# Substitutions in a minibinder against an HNH nuclease domain-containing protein

A helix-borne phenylalanine marks the binding site on the target, an HNH nuclease domain-containing protein from Cupriavidus taiwanensis. Every structure and effect described here is computed, and none comes from a binding experiment.

Target sequence: MSSQKFSAAQREAIYKAHNGKCVYTRQLLDLASFHIDHVVPEELADDQTALEEVKRKLNLDEKFDLFGYANLLLATPGANMQKGSRVFNPDDCRFYLGIAEAKKPDVLGHLRVIAS

Starting binder, 93 residues: MKKALKIIARLIKSLYKKMKELVKFTISIDGKSSSSLRRPRFKIVRSLWSFIVKVIKKVVPDKEERKKLLKEANKELWNILDKIEDEIEKSKK

In silico complex, binder last:
């Protein structure tokens, strides 16, 4: 269960940047009923040793932000629940982090429009 | 370096062509069942990603160049997936 809180503006910005699609099932999601998924699980914030090992295995920047938009994707509740707190193998993690990173500028852009 | 990028671009273009033909074929047979092919299409894209990763690691010794090439390949693969999905949605209308 995610403990990270998102404002309505943040949820809308992330939804729009990802074209409203679940990353795992490729299904179009309703703005009212999607989940935000952490590619590298949020739970690693409570296990610094495990987090550092994941960063090392994935060759992630020291500045990688577990709670940043470059770690966030859209998912159906079912897909998010099925993934849980598991860490994908390195190639899959890089695949999903790639699109999350690519969408981050779009998320920030949508936030600026919404906040104005 | 240029050779690796050219080979990768050719593979991605070939994948795009083949996925478009597959989509046209499945729509001509059963337009309503095109959603049943969502998982196989995604599996094909993920398989090509794994292959591209192996190729880049083998033939590109420079760590920073590998990062750049993988980022470009990732972007292209996700773009192709989105394009195919958009074409399927348009054909349902």

That phenylalanine, target Phe95, is surrounded by binder Phe42, Val45, Arg46 and Trp49 from helix 2 and Trp78 from helix 3. Nearby, target loop residues Lys21 and Arg26 face acidic side chains on helix 3. All substitutions are in the binder, and each round is compared with the current lead, initially the starting design.

## Round 1: p.Leu81Phe + p.Glu85Gln

With p.Leu81Phe + p.Glu85Gln, the binder is predicted to bind much more weakly. Both original helix 3 residues rest against target Arg26, and Glu85 forms salt bridges with target Lys21 and Arg26. Glutamine lacks that charge and phenylalanine may crowd the arginine, but the variant has no reliable pose in which to check either idea.

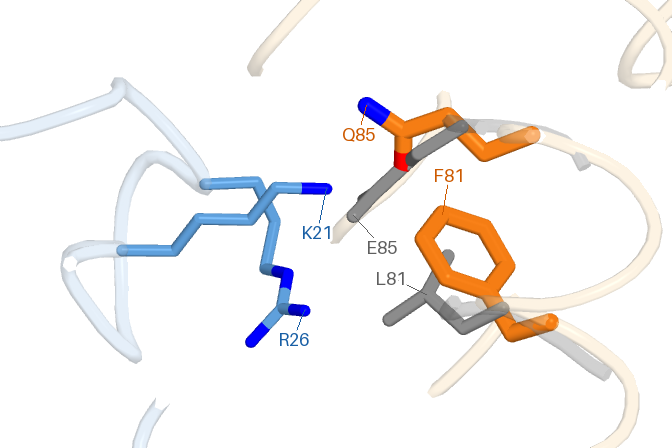
Substitutions p.Leu81Phe + p.Glu85Gln beside target Lys21 and Arg26, with old side chains gray, new ones orange and target residues blue. Here and below, any dashes link polar atoms that lie close in one sampled model; the text follows the consensus of the predictions, so the two can differ.

## Round 2: p.Val53Thr + p.Lys63Asp + p.Lys71Leu

This trio is predicted to bind far more weakly. Val53 on helix 2 and Lys63 and Lys71 on helix 3 only graze target Asp91, Asn59 and Glu101, respectively. Such marginal contacts do not explain why the variant cannot be placed with confidence.

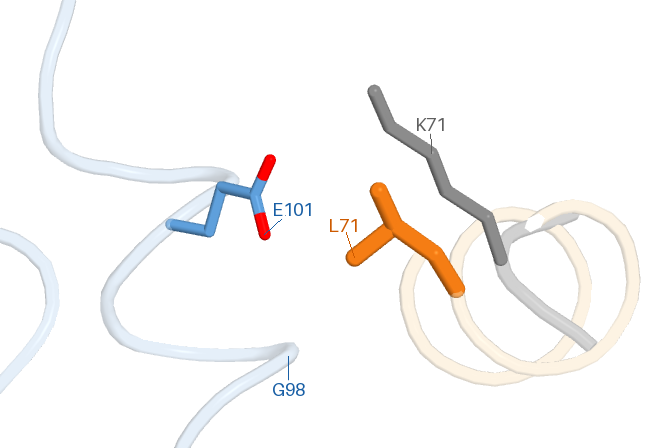
Substitution p.Lys71Leu near target Gly98 and Glu101.

## Round 3: p.Lys57Ser + p.Trp78Phe

Much weaker binding is predicted for p.Lys57Ser + p.Trp78Phe, and the pose becomes uncertain. Serine removes a helix 2 positive charge near target Arg94, which should ease repulsion. Trp78, however, lies against target Val23, Arg26, Phe95, Tyr96 and Ile99 and hydrogen-bonds to the Phe95 backbone. Phenylalanine is smaller and cannot donate that bond, though its effect is not isolated.

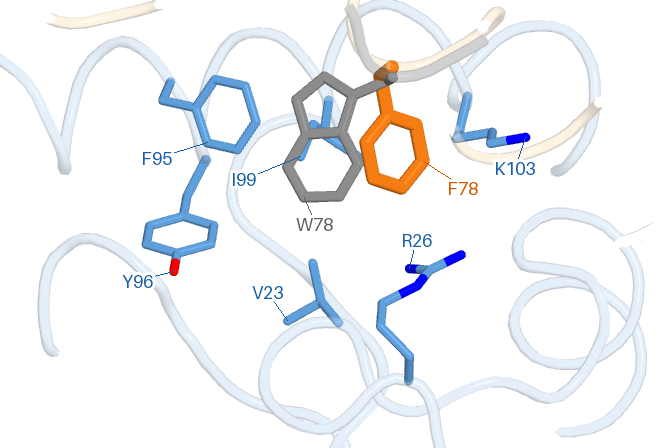
Substitution p.Trp78Phe among target Val23, Arg26, Phe95, Tyr96 and Ile99.

## Round 4: p.Val45Gly + p.Leu81Met

These two substitutions give a design predicted to bind much more weakly, with no dependable pose. In the current lead, Val45 touches target Phe95 and Leu81 touches target Arg26. Glycine removes a nonpolar side chain and may loosen helix 2, while methionine is more flexible than leucine.

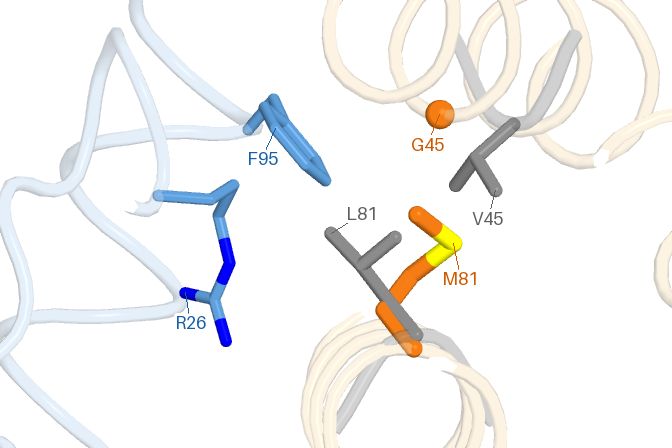
Substitutions p.Val45Gly + p.Leu81Met with target Arg26 and Phe95.

## Round 5: p.Lys67Arg + p.Leu81Val + p.Glu85Gly

The variant is predicted to bind far more weakly. Helix 3 position 67 still only brushes target Asn59. The shorter Val81 scarcely reaches target Arg26, and Gly85 forfeits both salt bridges. Although Trp49 gains packing against target Asp91, Arg38 leaves target Arg26 and Phe42 leaves target Phe95 and Tyr96, suggesting that the disruption spreads to helix 2.

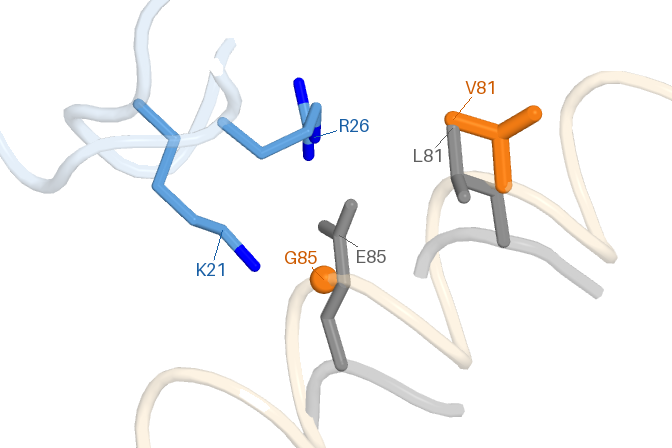
Substitutions p.Leu81Val + p.Glu85Gly with target Lys21 and Arg26.

## Round 6: p.Arg38Tyr + p.Lys67Arg

Predicted binding is much weaker with p.Arg38Tyr + p.Lys67Arg. On helix 2, Arg38 leans on target Arg26, whereas Tyr38 merely skims target Phe88 and Tyr96. The binder shifts, and new contacts include a hydrogen bond from Arg67 to the target Asn59 backbone. These apparently cannot offset Phe42 parting from target Phe95 and Tyr96, and Trp49 from target Arg94.

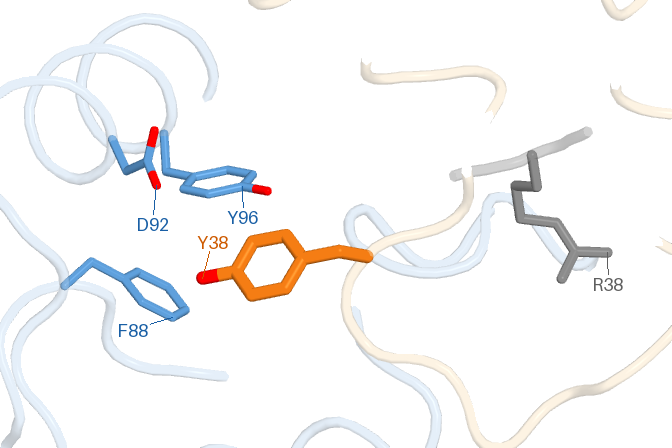
Substitution p.Arg38Tyr near target Phe88, Asp92 and Tyr96, with the old binder overlaid on the new pose.

## Round 7: p.Lys63His + p.Asn74His

The double histidine variant is predicted to bind much more weakly, and its placement is unresolved. Lys63 hardly meets the target, but Asn74 on helix 3 hydrogen-bonds to the target Phe95 backbone and sits against target Gly98. A ring may fit poorly so close to the target helix.

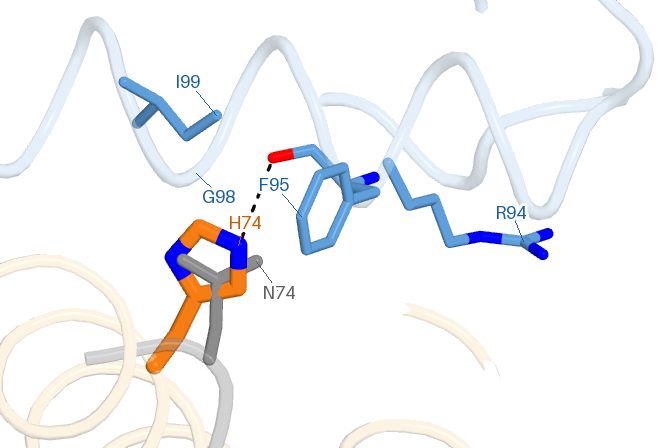
Substitution p.Asn74His beside target Arg94, Phe95, Gly98 and Ile99.

## Round 8: p.Lys57Arg + p.Lys63Asn + p.Glu85Pro

This combination is predicted to bind far more weakly and yields no trustworthy complex. Arg57 retains the positive charge that lay near target Arg94, and position 63 is peripheral. Proline is the likeliest cause, since it removes an acidic partner of target Lys21 and Arg26 and tends to break helices.

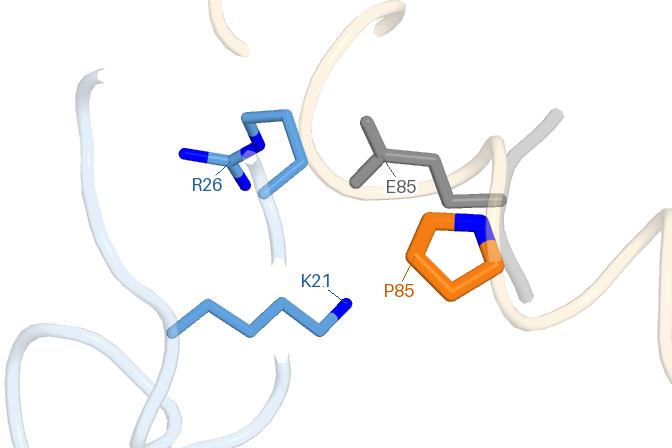
Substitution p.Glu85Pro with target Lys21 and Arg26.

## Round 9: p.Leu81Lys + p.Asp82Gln

Carrying p.Leu81Lys + p.Asp82Gln, the binder is predicted to bind much more weakly. Leu81's packing against target Arg26 and Asp82's salt bridges to target Lys21 and Arg26 disappear. The pose moves, and neither new residue holds a contact. Making this stretch of helix 3 more positive plausibly repels the basic loop.

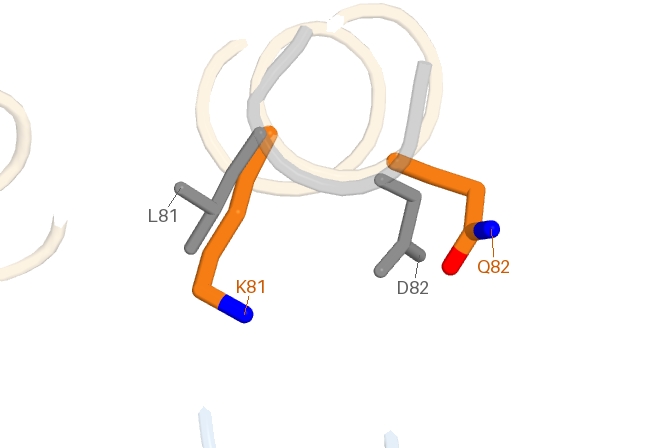
Substitutions p.Leu81Lys + p.Asp82Gln, with the old binder overlaid on the new pose and no target residue near enough to draw.

## Round 10: p.Ser35Gln + p.Ser50Lys

The p.Ser35Gln + p.Ser50Lys design is predicted to bind more tightly and becomes the current lead. Neither helix 2 serine engages the target consistently, nor does Gln35. The long, positive Lys50 reaches target Asp92, taking over a salt bridge from Arg46. That pairing probably explains the gain, although the substitutions are not tested separately.

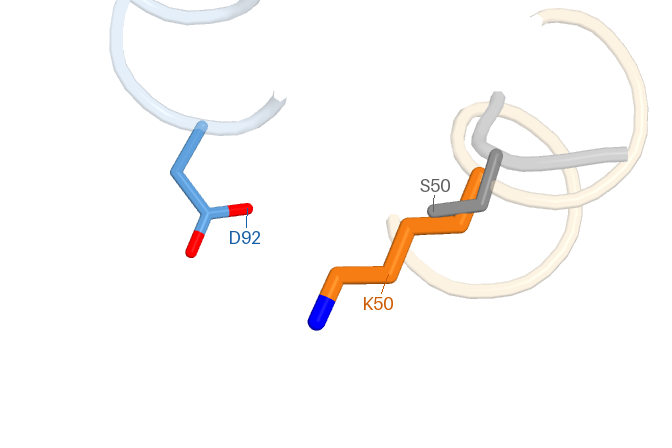
Substitution p.Ser50Lys with target Asp92.

## Round 11: p.Val45Leu + p.Lys71Asn

Against the current lead, this pair is predicted to bind far more weakly, without a credible pose. In that lead, Lys71 forms a salt bridge with target Glu101, which neutral asparagine cannot reproduce. Leucine may also be too large for the space Val45 occupies beside target Phe95.

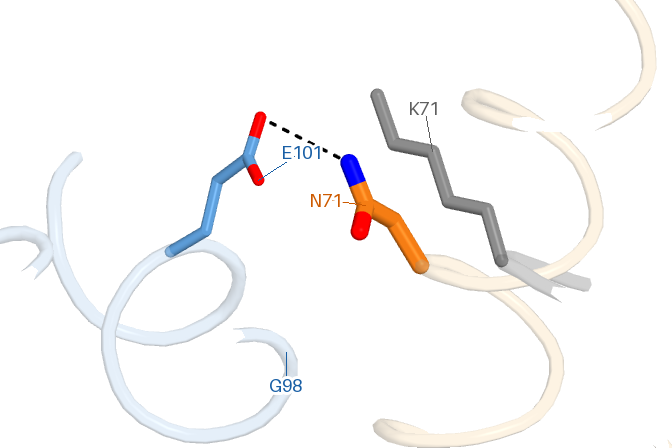
Substitution p.Lys71Asn near target Gly98 and Glu101.

## Round 12: p.Val45Ala + p.Lys71Val + p.Asn74Met

Much weaker binding is predicted for these three substitutions, and the binder's position is unclear. Alanine offers target Phe95 less surface, valine cannot pair with target Glu101, and methionine cannot replace Asn74's hydrogen bond. Any of these could contribute.

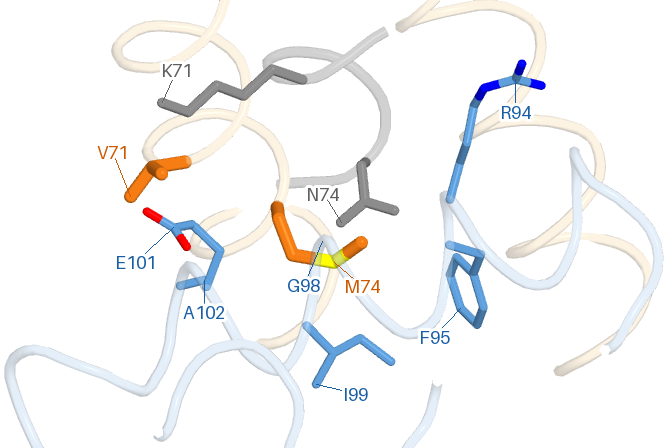
Substitutions p.Lys71Val + p.Asn74Met near target Phe95, Gly98, Ile99 and Glu101.

## Round 13: p.Trp49Tyr + p.Trp78Met + p.Glu89Ser

This variant is predicted to bind about as tightly as the current lead and is not carried forward. Tyr49 keeps contact with target Phe95, and Met78 with target Phe95 and Ile99, but the tryptophans' hydrogen bonds to the target backbone at Asp91 and Phe95 vanish. Ser89 loses only a faint contact with target Leu28. New packing of Arg39 against target Thr25 and Asn74 against target Phe95 may compensate.

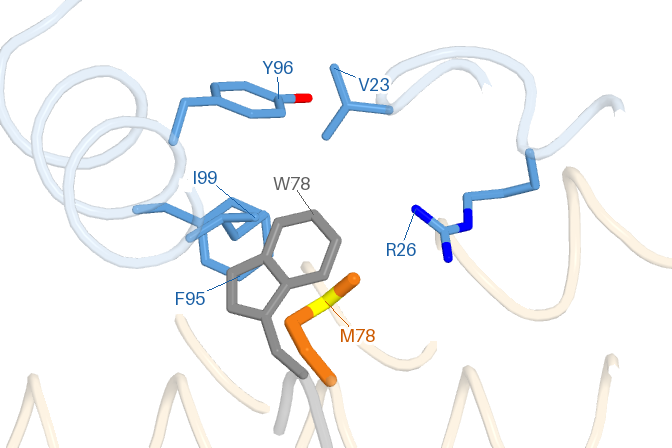
Substitution p.Trp78Met among target Val23, Arg26, Phe95, Tyr96 and Ile99.

## Round 14: p.Arg46Val + p.Lys67Ser + p.Trp78Tyr

The resulting binder is predicted to bind more weakly. Val46 still meets target Phe95, and Ser67 gives up a slight touch on target Asn59. Tyr78 retains target Val23 and Ile99 but trades Phe95 and Tyr96 for packing and a hydrogen bond with target Arg26. That trade, or losing positive charge near target Asp92, may be responsible.

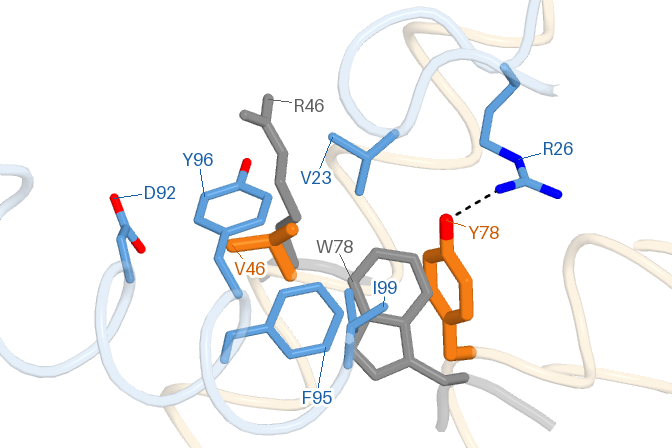
Substitutions p.Arg46Val + p.Trp78Tyr with target Val23, Arg26, Asp92 and Phe95.

## Round 15: p.Asn74Phe + p.Trp78Gln

With p.Asn74Phe + p.Trp78Gln, predicted binding is far weaker and no convincing pose emerges. Both residues that hydrogen-bond to the target Phe95 backbone are replaced. Phenylalanine may crowd target Gly98, while polar glutamine probably covers target Val23 and Ile99 poorly.

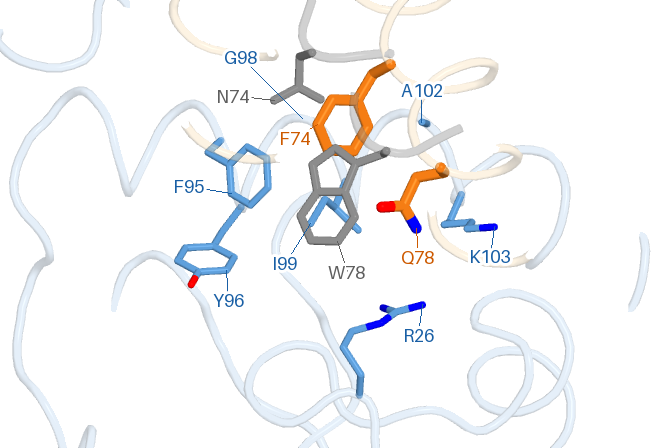
Substitutions p.Asn74Phe + p.Trp78Gln near target Phe95, Tyr96, Gly98 and Ile99.

## Round 16: p.Lys32Leu + p.Phe42Leu + p.Ile80Val

This design is predicted to bind more tightly and takes over as the current lead. Loop position 32 and helix 3 position 80 make no lasting target contact before or after. Leu42 keeps target Tyr24, Arg26 and Phe95 but releases Tyr96. Arg46 regains its salt bridge to target Asp92, Lys50 meets target Asp91, and Trp78 meets target Arg26. The smaller leucine may let its neighbours settle, though the other substitutions could act through the fold.

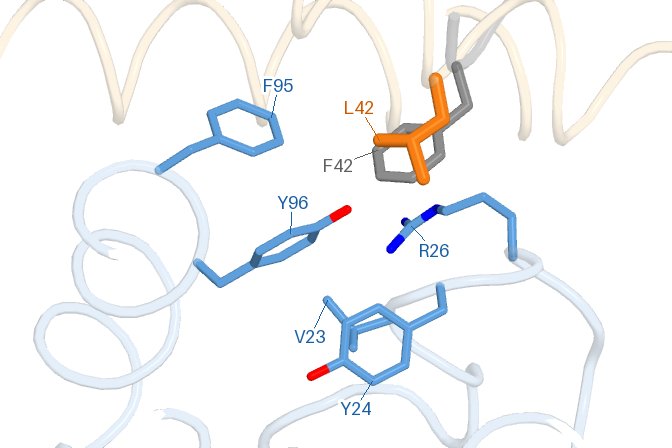
Substitution p.Phe42Leu among target Val23, Tyr24, Arg26, Phe95 and Tyr96.

## Round 17: p.Lys67Arg + p.Asn74Met

The p.Lys67Arg + p.Asn74Met variant is predicted to bind much more weakly. Arg67 has no stable target partner. Met74 lies against target Phe95, Gly98 and Ile99 but lacks asparagine's hydrogen bond. Arg38 and Trp49 also lose their bonds to the target backbone, while Asp82 picks up target Asn19 and Lys103. Extra nonpolar contact seems a poor exchange for those backbone bonds.

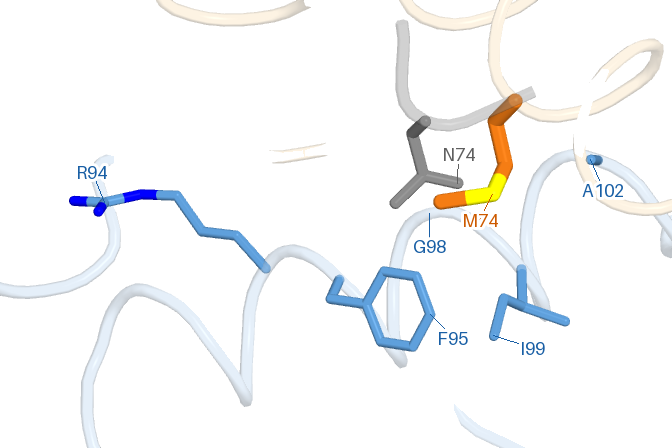
Substitution p.Asn74Met beside target Arg94, Phe95, Gly98 and Ile99.

## p.Lys32Leu + p.Ser35Gln + p.Phe42Leu + p.Ser50Lys + p.Ile80Val

The best design combines rounds 10 and 16. It is predicted to bind more tightly than the start, with a confidently modelled interface.

Final sequence: MKKALKIIARLIKSLYKKMKELVKFTISIDGLSSQSLRRPRLKIVRSLWKFIVKVIKKVVPDKEERKKLLKEANKELWNVLDKIEDEIEKSKK

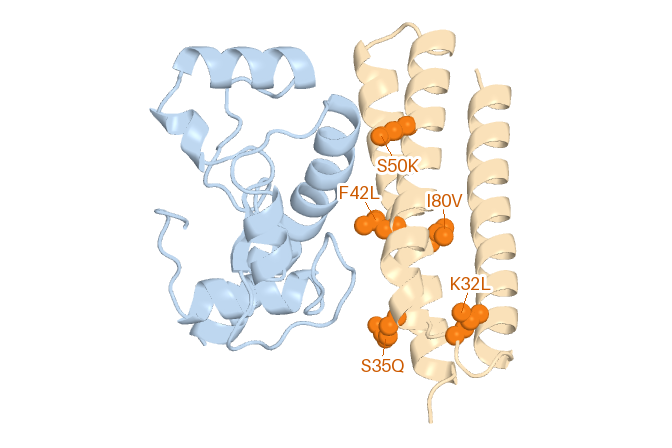
The whole final complex, with the target pale blue, the binder pale orange and substituted side chains as orange spheres.

The predictions favor nonpolar cover around target Phe95, supplied by binder Leu42, Val45, Trp49 and Trp78. Tyr49 and Met78 are tolerated in one combination. Position 74 appears to need a compact hydrogen-bond donor, as every variant replacing its asparagine is predicted to bind much more weakly.

Around this core, they favor complementary charges: binder Arg46 and Lys50 for target Asp92, binder Lys71 for target Glu101, and binder Asp82 and Glu85 for target Lys21 and Arg26. Binder Arg38 and Leu81 add packing against that arginine.

They disfavor removing the helix 3 acids, resizing Val45, enlarging position 74, and placing glycine or proline in the contact helices. Because every round combines substitutions, these preferences for individual positions remain inferences.